The target is the ribosomal processing cysteine protease Prp from Vallitalea.

Target sequence: MIAVNVFTSNEIINGFELSGHAGYSEYGKDIVCAALSVLTINAINSIENFTDDLYDCSTDEQIGYMSFKILDKVSDESHLLLKSMILGIESMIEEYGSDYITLDIKEV

Starting nanobody sequence: EVQLVESGGGVVQPGRSLRLSCAASGFLIMVHRMHWVRQAPGKGLEWIGNIADDGNTDYNPSLKSLVTISRDDSTNTLYLQMNSLRAEDTAIYYCARPAIGSPTGELAYWGKGTLVTVSS

Folding the sequences together gives this model.
Amino acid sequence: MIAVNVFTSNEIINGFELSGHAGYSEYGKDIVCAALSVLTINAINSIENFTDDLYDCSTDEQIGYMSFKILDKVSDESHLLLKSMILGIESMIEEYGSDYITLDIKEV
Amino acid sequence: EVQLVESGGGVVQPGRSLRLSCAASGFLIMVHRMHWVRQAPGKGLEWIGNIADDGNTDYNPSLKSLVTISRDDSTNTLYLQMNSLRAEDTAIYYCARPAIGSPTGELAYWGKGTLVTVSS
Repeated sequence: MIAVNVFTSNEIINGFELSGHAGYSEYGKDIVCAALSVLTINAINSIENFTDDLYDCSTDEQIGYMSFKILDKVSDESHLLLKSMILGIESMIEEYGSDYITLDIKEV
Repeated sequence: EVQLVESGGGVVQPGRSLRLSCAASGFLIMVHRMHWVRQAPGKGLEWIGNIADDGNTDYNPSLKSLVTISRDDSTNTLYLQMNSLRAEDTAIYYCARPAIGSPTGELAYWGKGTLVTVSS
């Protein structure tokens, strides 16, 4: 089970975090983990390459943790990229079921 | 698991206003177009309107003057404001979300509904 938390301030996404582990022994979980990784990495890389937004990205592979936050203003471009990432994650949850990923919003 | 839970229904006098809520879980309404639909006793489904991810609304022309749809992305909640209620507004009210990637906007996820009874 991987928990995805999306963080907002004044209805603008400013970050997200992933926590938890997918079991490596179940058939199909590798596809879900790979898709989630591609979606999140692509969003971060797109923000890095296409915007001037300052961000922090922290990981702890031992506990299966990653966080991403935009440190200042969230550009319109970054906001769209993060919404695109969320839609992709939801599409994946609907295709493969909610047994592997939960998705929540939290105001900070 | 995608869930939609409507609330705020009940018995209300004609001419009064009522605000319904729809709590969403398992997805974030902020990336979706969300809908309200109602079903009066013995009648078919009647589309009320929708609200886009950017806040733009579109309404059934016959209801446009009586309803307002709004959203609160931070609480993942959809709202329906109804004014000047009449007996014919008695119905079960549903919130609904389209399937992702549906070109026609087919509504795939529905709440169980909340009953509004307009009675003196």

Every structure and change in binding described here is a prediction, not a measurement.

Q: In the binder's CDR1, H32 rests against target E90 and hydrogen-bonds to it. What does H32→K do?

A: The predicted effect is strongly negative, so the starting design remains the template, the best design so far. No reliable pose emerges. A positive charge apparently cannot replace the fit of the histidine ring.

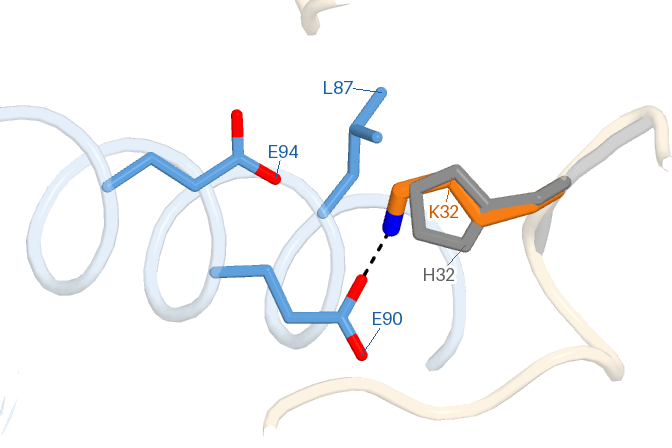
H32→K with target L87, E90 and E94; the old side chain is gray, the new one orange and target residues blue. The close-ups each come from a single predicted structure, whose polar contacts are dashed; the text goes by what most predictions agree on, which may be fewer bonds.

Q: I100 in CDR3 lies against the target's helical residues L87, E90, S91 and E94. How does I100→K fare?

A: It scores below the template. Its placement is uncertain, but this patch may need a compact nonpolar side chain despite its glutamates.

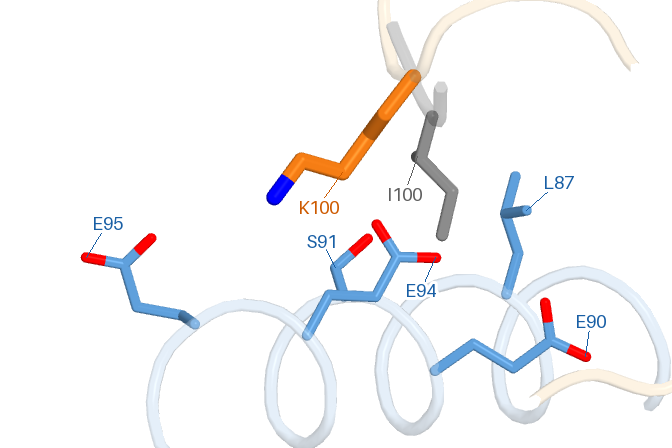
I100→K with target L87, E90, S91, E94 and E95.

Q: L28 in CDR1 nestles among target V6, I86, L103, D104 and I105, while its backbone hydrogen-bonds to E90. What follows from L28→D?

A: Predicted affinity is far lower. The complex cannot be modelled with confidence, probably because burying a carboxylate in this largely hydrophobic pocket is costly.

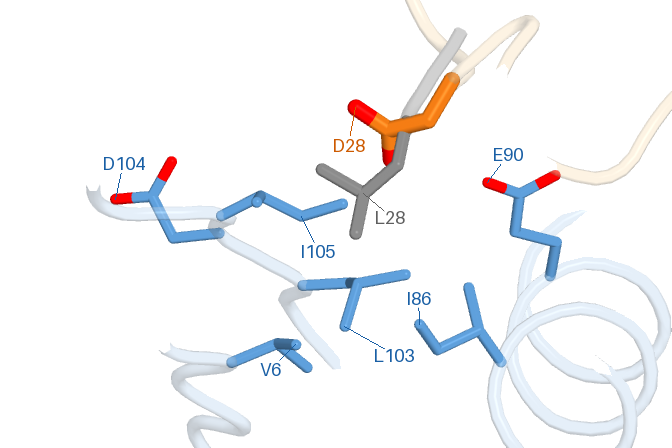
L28→D with target V6, I86, E90, L103, D104 and I105.

Q: The same leucine has the acidic target residues E90 and D104 among its neighbors. What about L28→K?

A: This variant is strongly disfavored by the calculation and yields no dependable pose. With both charges failing, the pocket's nonpolar character seems to dominate.

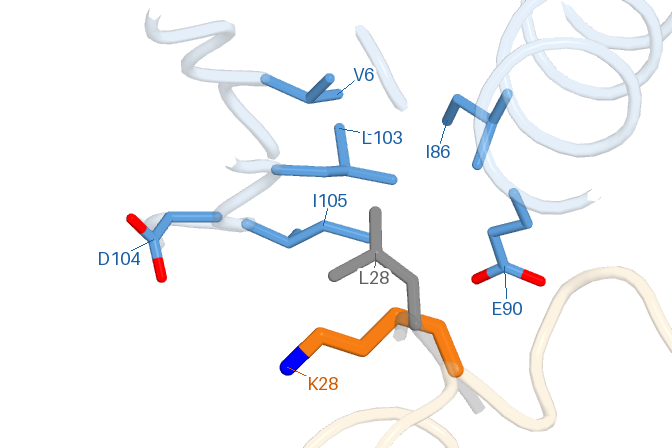
L28→K amid target V6, I86, E90, L103, D104 and I105.

Q: M30 in CDR1 touches I13 on a target strand. What is the effect of M30→D?

A: It is predicted to be very harmful. No binding geometry is settled; a short, charged side chain presumably cannot replace methionine's hydrophobic contact.

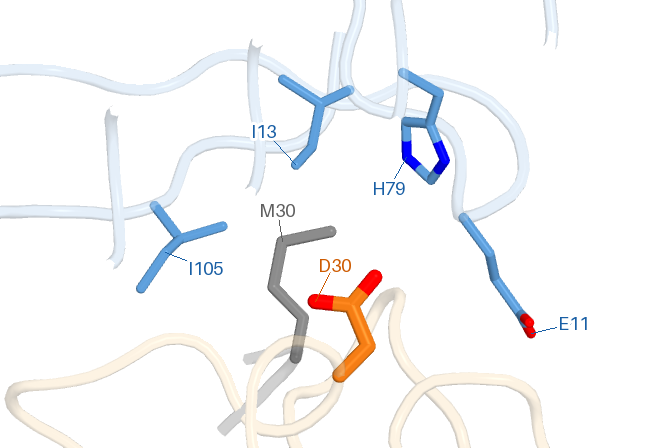
M30→D with target E11, I13, H79 and I105.

Q: G101 in CDR3 has no consistent contact with the target. What happens with G101→N?

A: The predicted effect is positive, and this variant becomes the template. Asparagine lies against target S91 and E94, hydrogen-bonding to both side chains and to the S91 backbone. The backbones of binder I100 and N101 also bond to E94. This polar network likely anchors the loop to the helix.

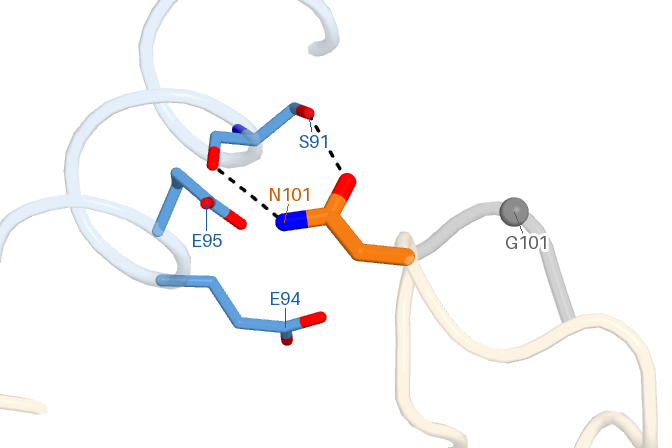
G101→N with target S91, E94 and E95, the old binder overlaid on the new pose.

Q: Y109 in CDR3 leans on target E94 and hydrogen-bonds to it. How does Y109→R compare?

A: Predicted affinity is lower. Arginine forms a salt bridge with E94, but the ring's packing disappears, as does the bond from the binder's I100 backbone to E94. The charge pair seems not to repay those losses.

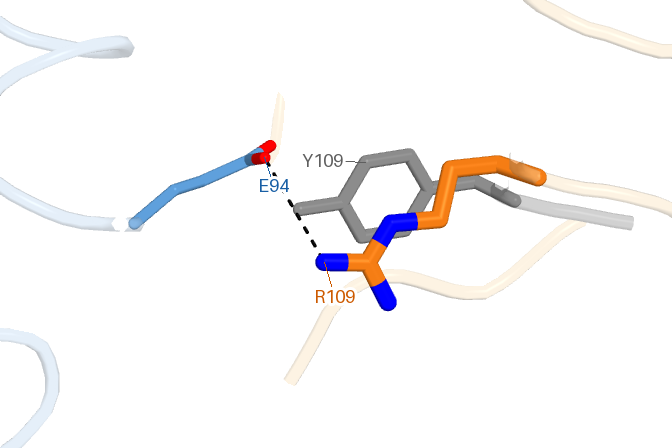
Y109→R beside target E94.

Q: Binder H32 offers target E90 both packing and a hydrogen bond. What comes of H32→V?

A: It scores below the template. Valine only grazes E90, and binder I100 stops packing against target E94. Contacts gained elsewhere, including binder V31 with target L87, apparently cannot make up for the polar ring.

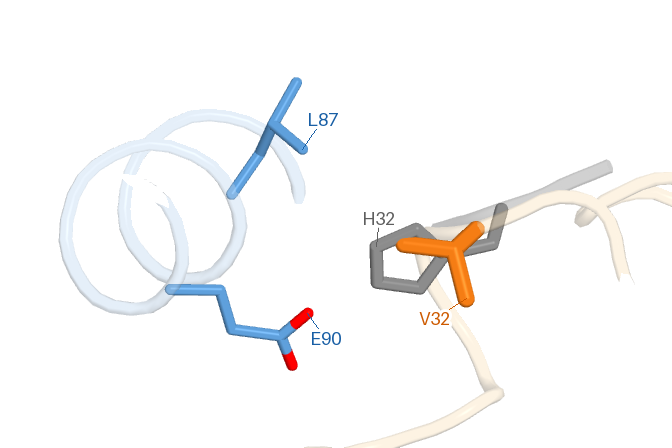
H32→V with target L87 and E90.

Q: Binder I100 covers target L87, E90, S91 and E94, and now bonds to E94 through its backbone. What does I100→N do?

A: The predicted effect is strongly negative. Asparagine hydrogen-bonds to S91 and E94 but packs only against E94, and binder N101 loses its bonds to S91. The two asparagines may compete for partners while leaving target L87 uncovered.

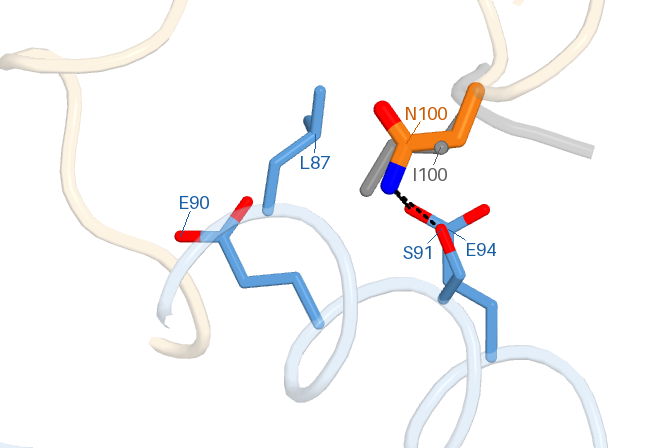
I100→N with target L87, E90, S91 and E94.

Q: Against that same stretch of target helix, from L87 to E94, how does I100→Y fare?

A: It scores far below the template, with no trustworthy pose. The aromatic ring may be too bulky for a space that suits isoleucine.

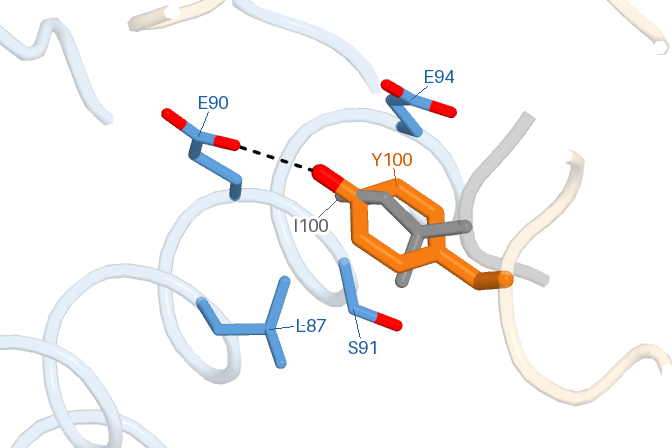
I100→Y against target L87, E90, S91 and E94.

Q: Binder Y109 still packs and hydrogen-bonds with target E94. What is expected of Y109→K?

A: The mutation is predicted to be harmful. Lysine hardly reaches E94, and binder I100 and N101 each lose a hydrogen bond to the helix, suggesting that tyrosine also helps position CDR3.

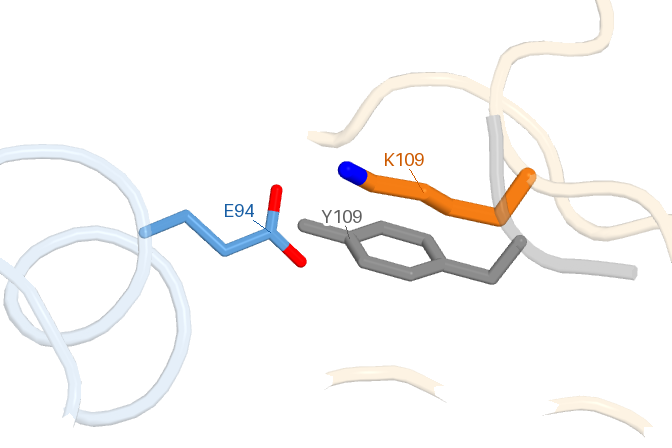
Y109→K beside target E94.

Q: What if that tyrosine beside target E94 becomes a neutral amide, Y109→Q?

A: Predicted affinity is much lower. Glutamine makes no lasting target contact, and the same CDR3 bonds vanish. It may fare worse than arginine or lysine because it offers the glutamate neither a ring nor a positive charge.

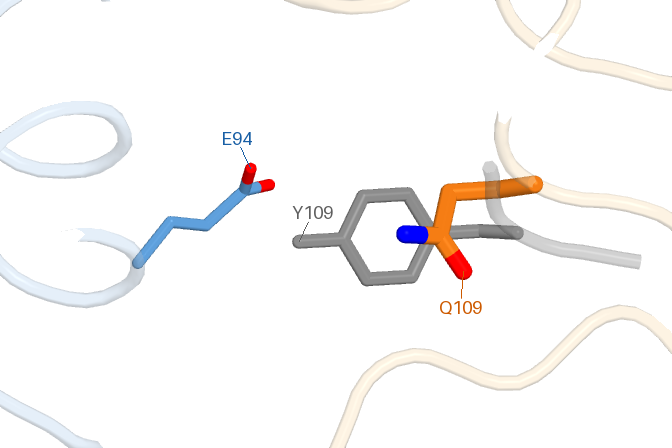
Y109→Q beside target E94.

Q: In the template, binder L28 contacts target V6, I86, L103 and I105, with its backbone bonded to E90. What does L28→S change?

A: The calculation strongly disfavors it. Serine keeps the backbone bond but packs only against I105, and CDR3 loses some contacts too. It is probably too small and polar to fill the pocket.

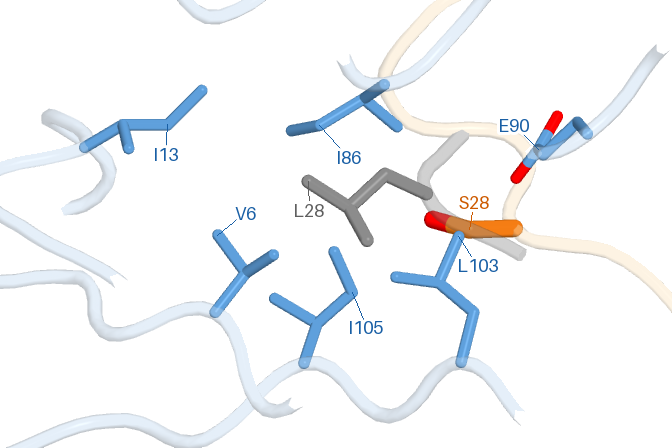
L28→S with target V6, I13, I86, E90, L103 and I105.

Q: F27 in CDR1 presses against target E90. How does F27→S turn out?

A: It scores above the template and replaces it. Serine hydrogen-bonds to E90, and binder R97 gains a salt bridge to that glutamate, although binder L28 loses touch with target V6. A small hydroxyl side chain likely suits the carboxylate and leaves room for the arginine.

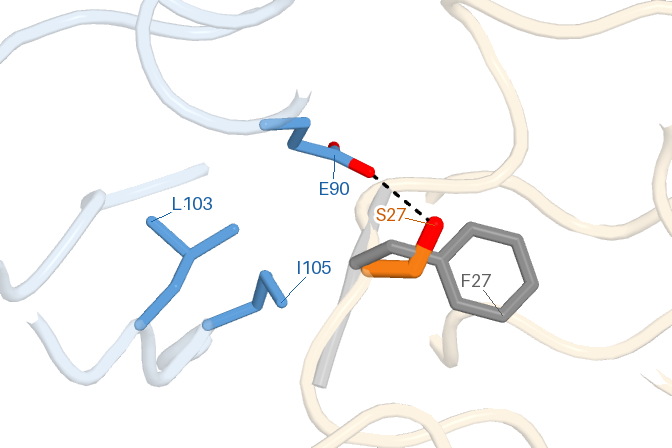
F27→S with target E90, L103 and I105.

Q: Binder L28 now touches target I13, I86 and I105, its backbone still bonded to E90. What about L28→I?

A: Predicted affinity is higher, and the mutation joins the template. Isoleucine contacts V6, I86, L103 and I105 and keeps the backbone bond. In the binder's framework, E1, D73 and N76 gain contacts with target S98, E11 and I105, respectively. Branching nearer the backbone seems to fit this pocket better.

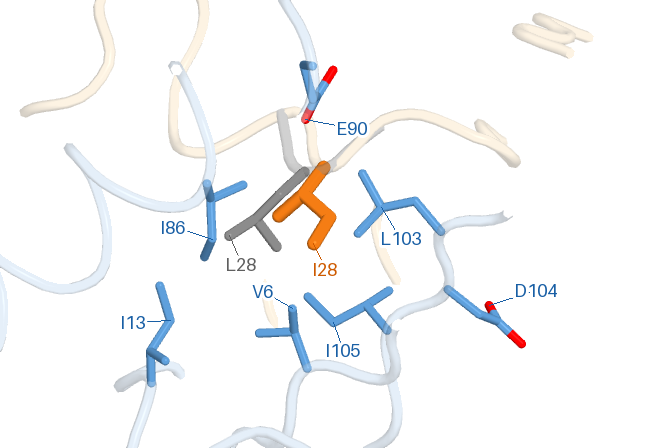
L28→I with target V6, I13, I86, E90, L103, D104 and I105.

Q: With binder I28 seated among target V6, I86, L103 and I105, what does I28→R do?

A: It is predicted to be very harmful. Arginine retains only the I105 contact and the backbone bond to target E90. Its long, charged side chain presumably cannot settle into the hydrophobic pocket.

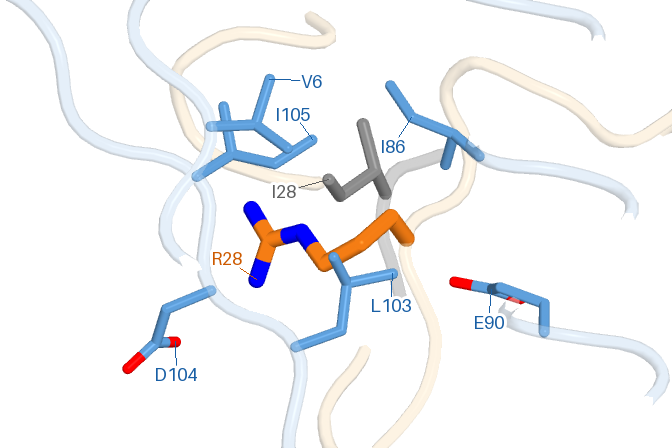
I28→R with target V6, I86, E90, L103, D104 and I105.

Q: Binder N101 packs and hydrogen-bonds with target S91 and E94. What results from N101→Y?

A: The predicted effect is negative. Tyrosine merely rests against S91, and losing the hydrogen bonds is the likely cost, despite a new one from binder S74 to the backbone of target E11.

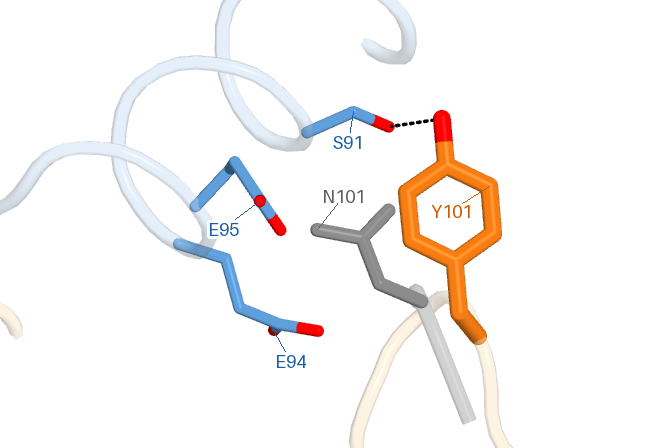
N101→Y with target S91, E94 and E95.

Q: Binder S27 hydrogen-bonds to target E90. How does S27→K compare?

A: It scores far below the template. The binder cannot be placed reliably; small size may matter more here than complementary charge.

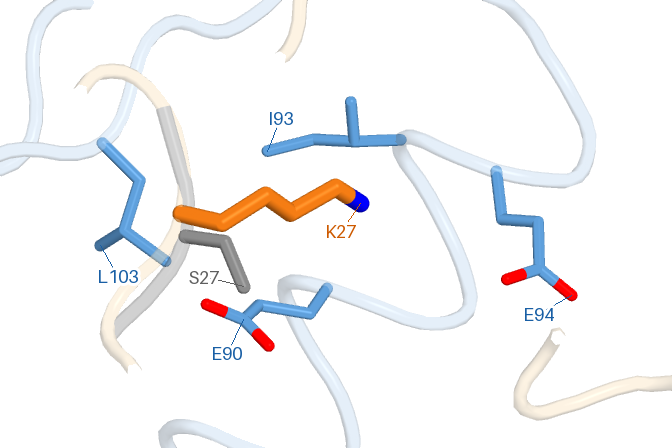
S27→K with target E90, I93, E94 and L103.

Q: Given the bonds from binder N101 to target S91 and E94, what does N101→F do?

A: Predicted affinity is much lower. Phenylalanine touches only S91, and the hydrogen bonds are gone, which probably explains the drop. Its own contacts do not show why it fares worse than tyrosine.

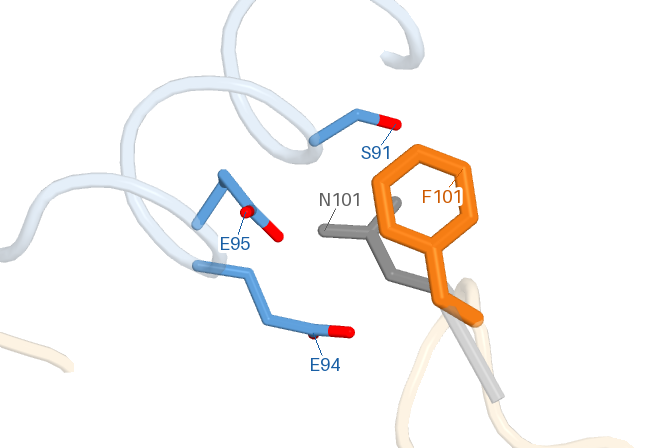
N101→F with target S91, E94 and E95.

The best design carries F27→S + L28→I + G101→N. Its predicted affinity is far higher than that of the start, and its interface is modelled with confidence.

Final sequence: EVQLVESGGGVVQPGRSLRLSCAASGSIIMVHRMHWVRQAPGKGLEWIGNIADDGNTDYNPSLKSLVTISRDDSTNTLYLQMNSLRAEDTAIYYCARPAINSPTGELAYWGKGTLVTVSS

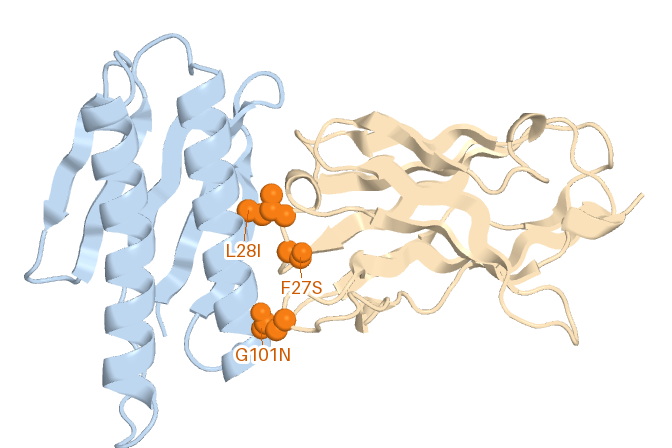
The final complex, with the target pale blue, the binder pale orange and the mutated side chains as orange spheres.

Against this target, the predictions favor aliphatic anchors combined with well-placed hydrogen bonds. Binder position 28 needs a branched hydrophobic side chain, isoleucine being the best tried, for the target pocket of V6, I86, L103 and I105. Binder M30 should keep its nonpolar contact with target I13, and binder I100 its seat on the helix from L87 to E94.

On that helix, target E90 is best served by a small serine at binder position 27 and histidine at 32. Target S91 and E94 favor asparagine at binder position 101, with tyrosine at 109 against E94, while binder R97 bridges both glutamates.

The predictions argue against charged or small polar residues at the hydrophobic anchors, aromatic rings at 100 or 101, and giving up the rings at 32 and 109. They also warn against adding positive charge simply because the helix is acidic: every lysine or arginine introduced lowers predicted affinity.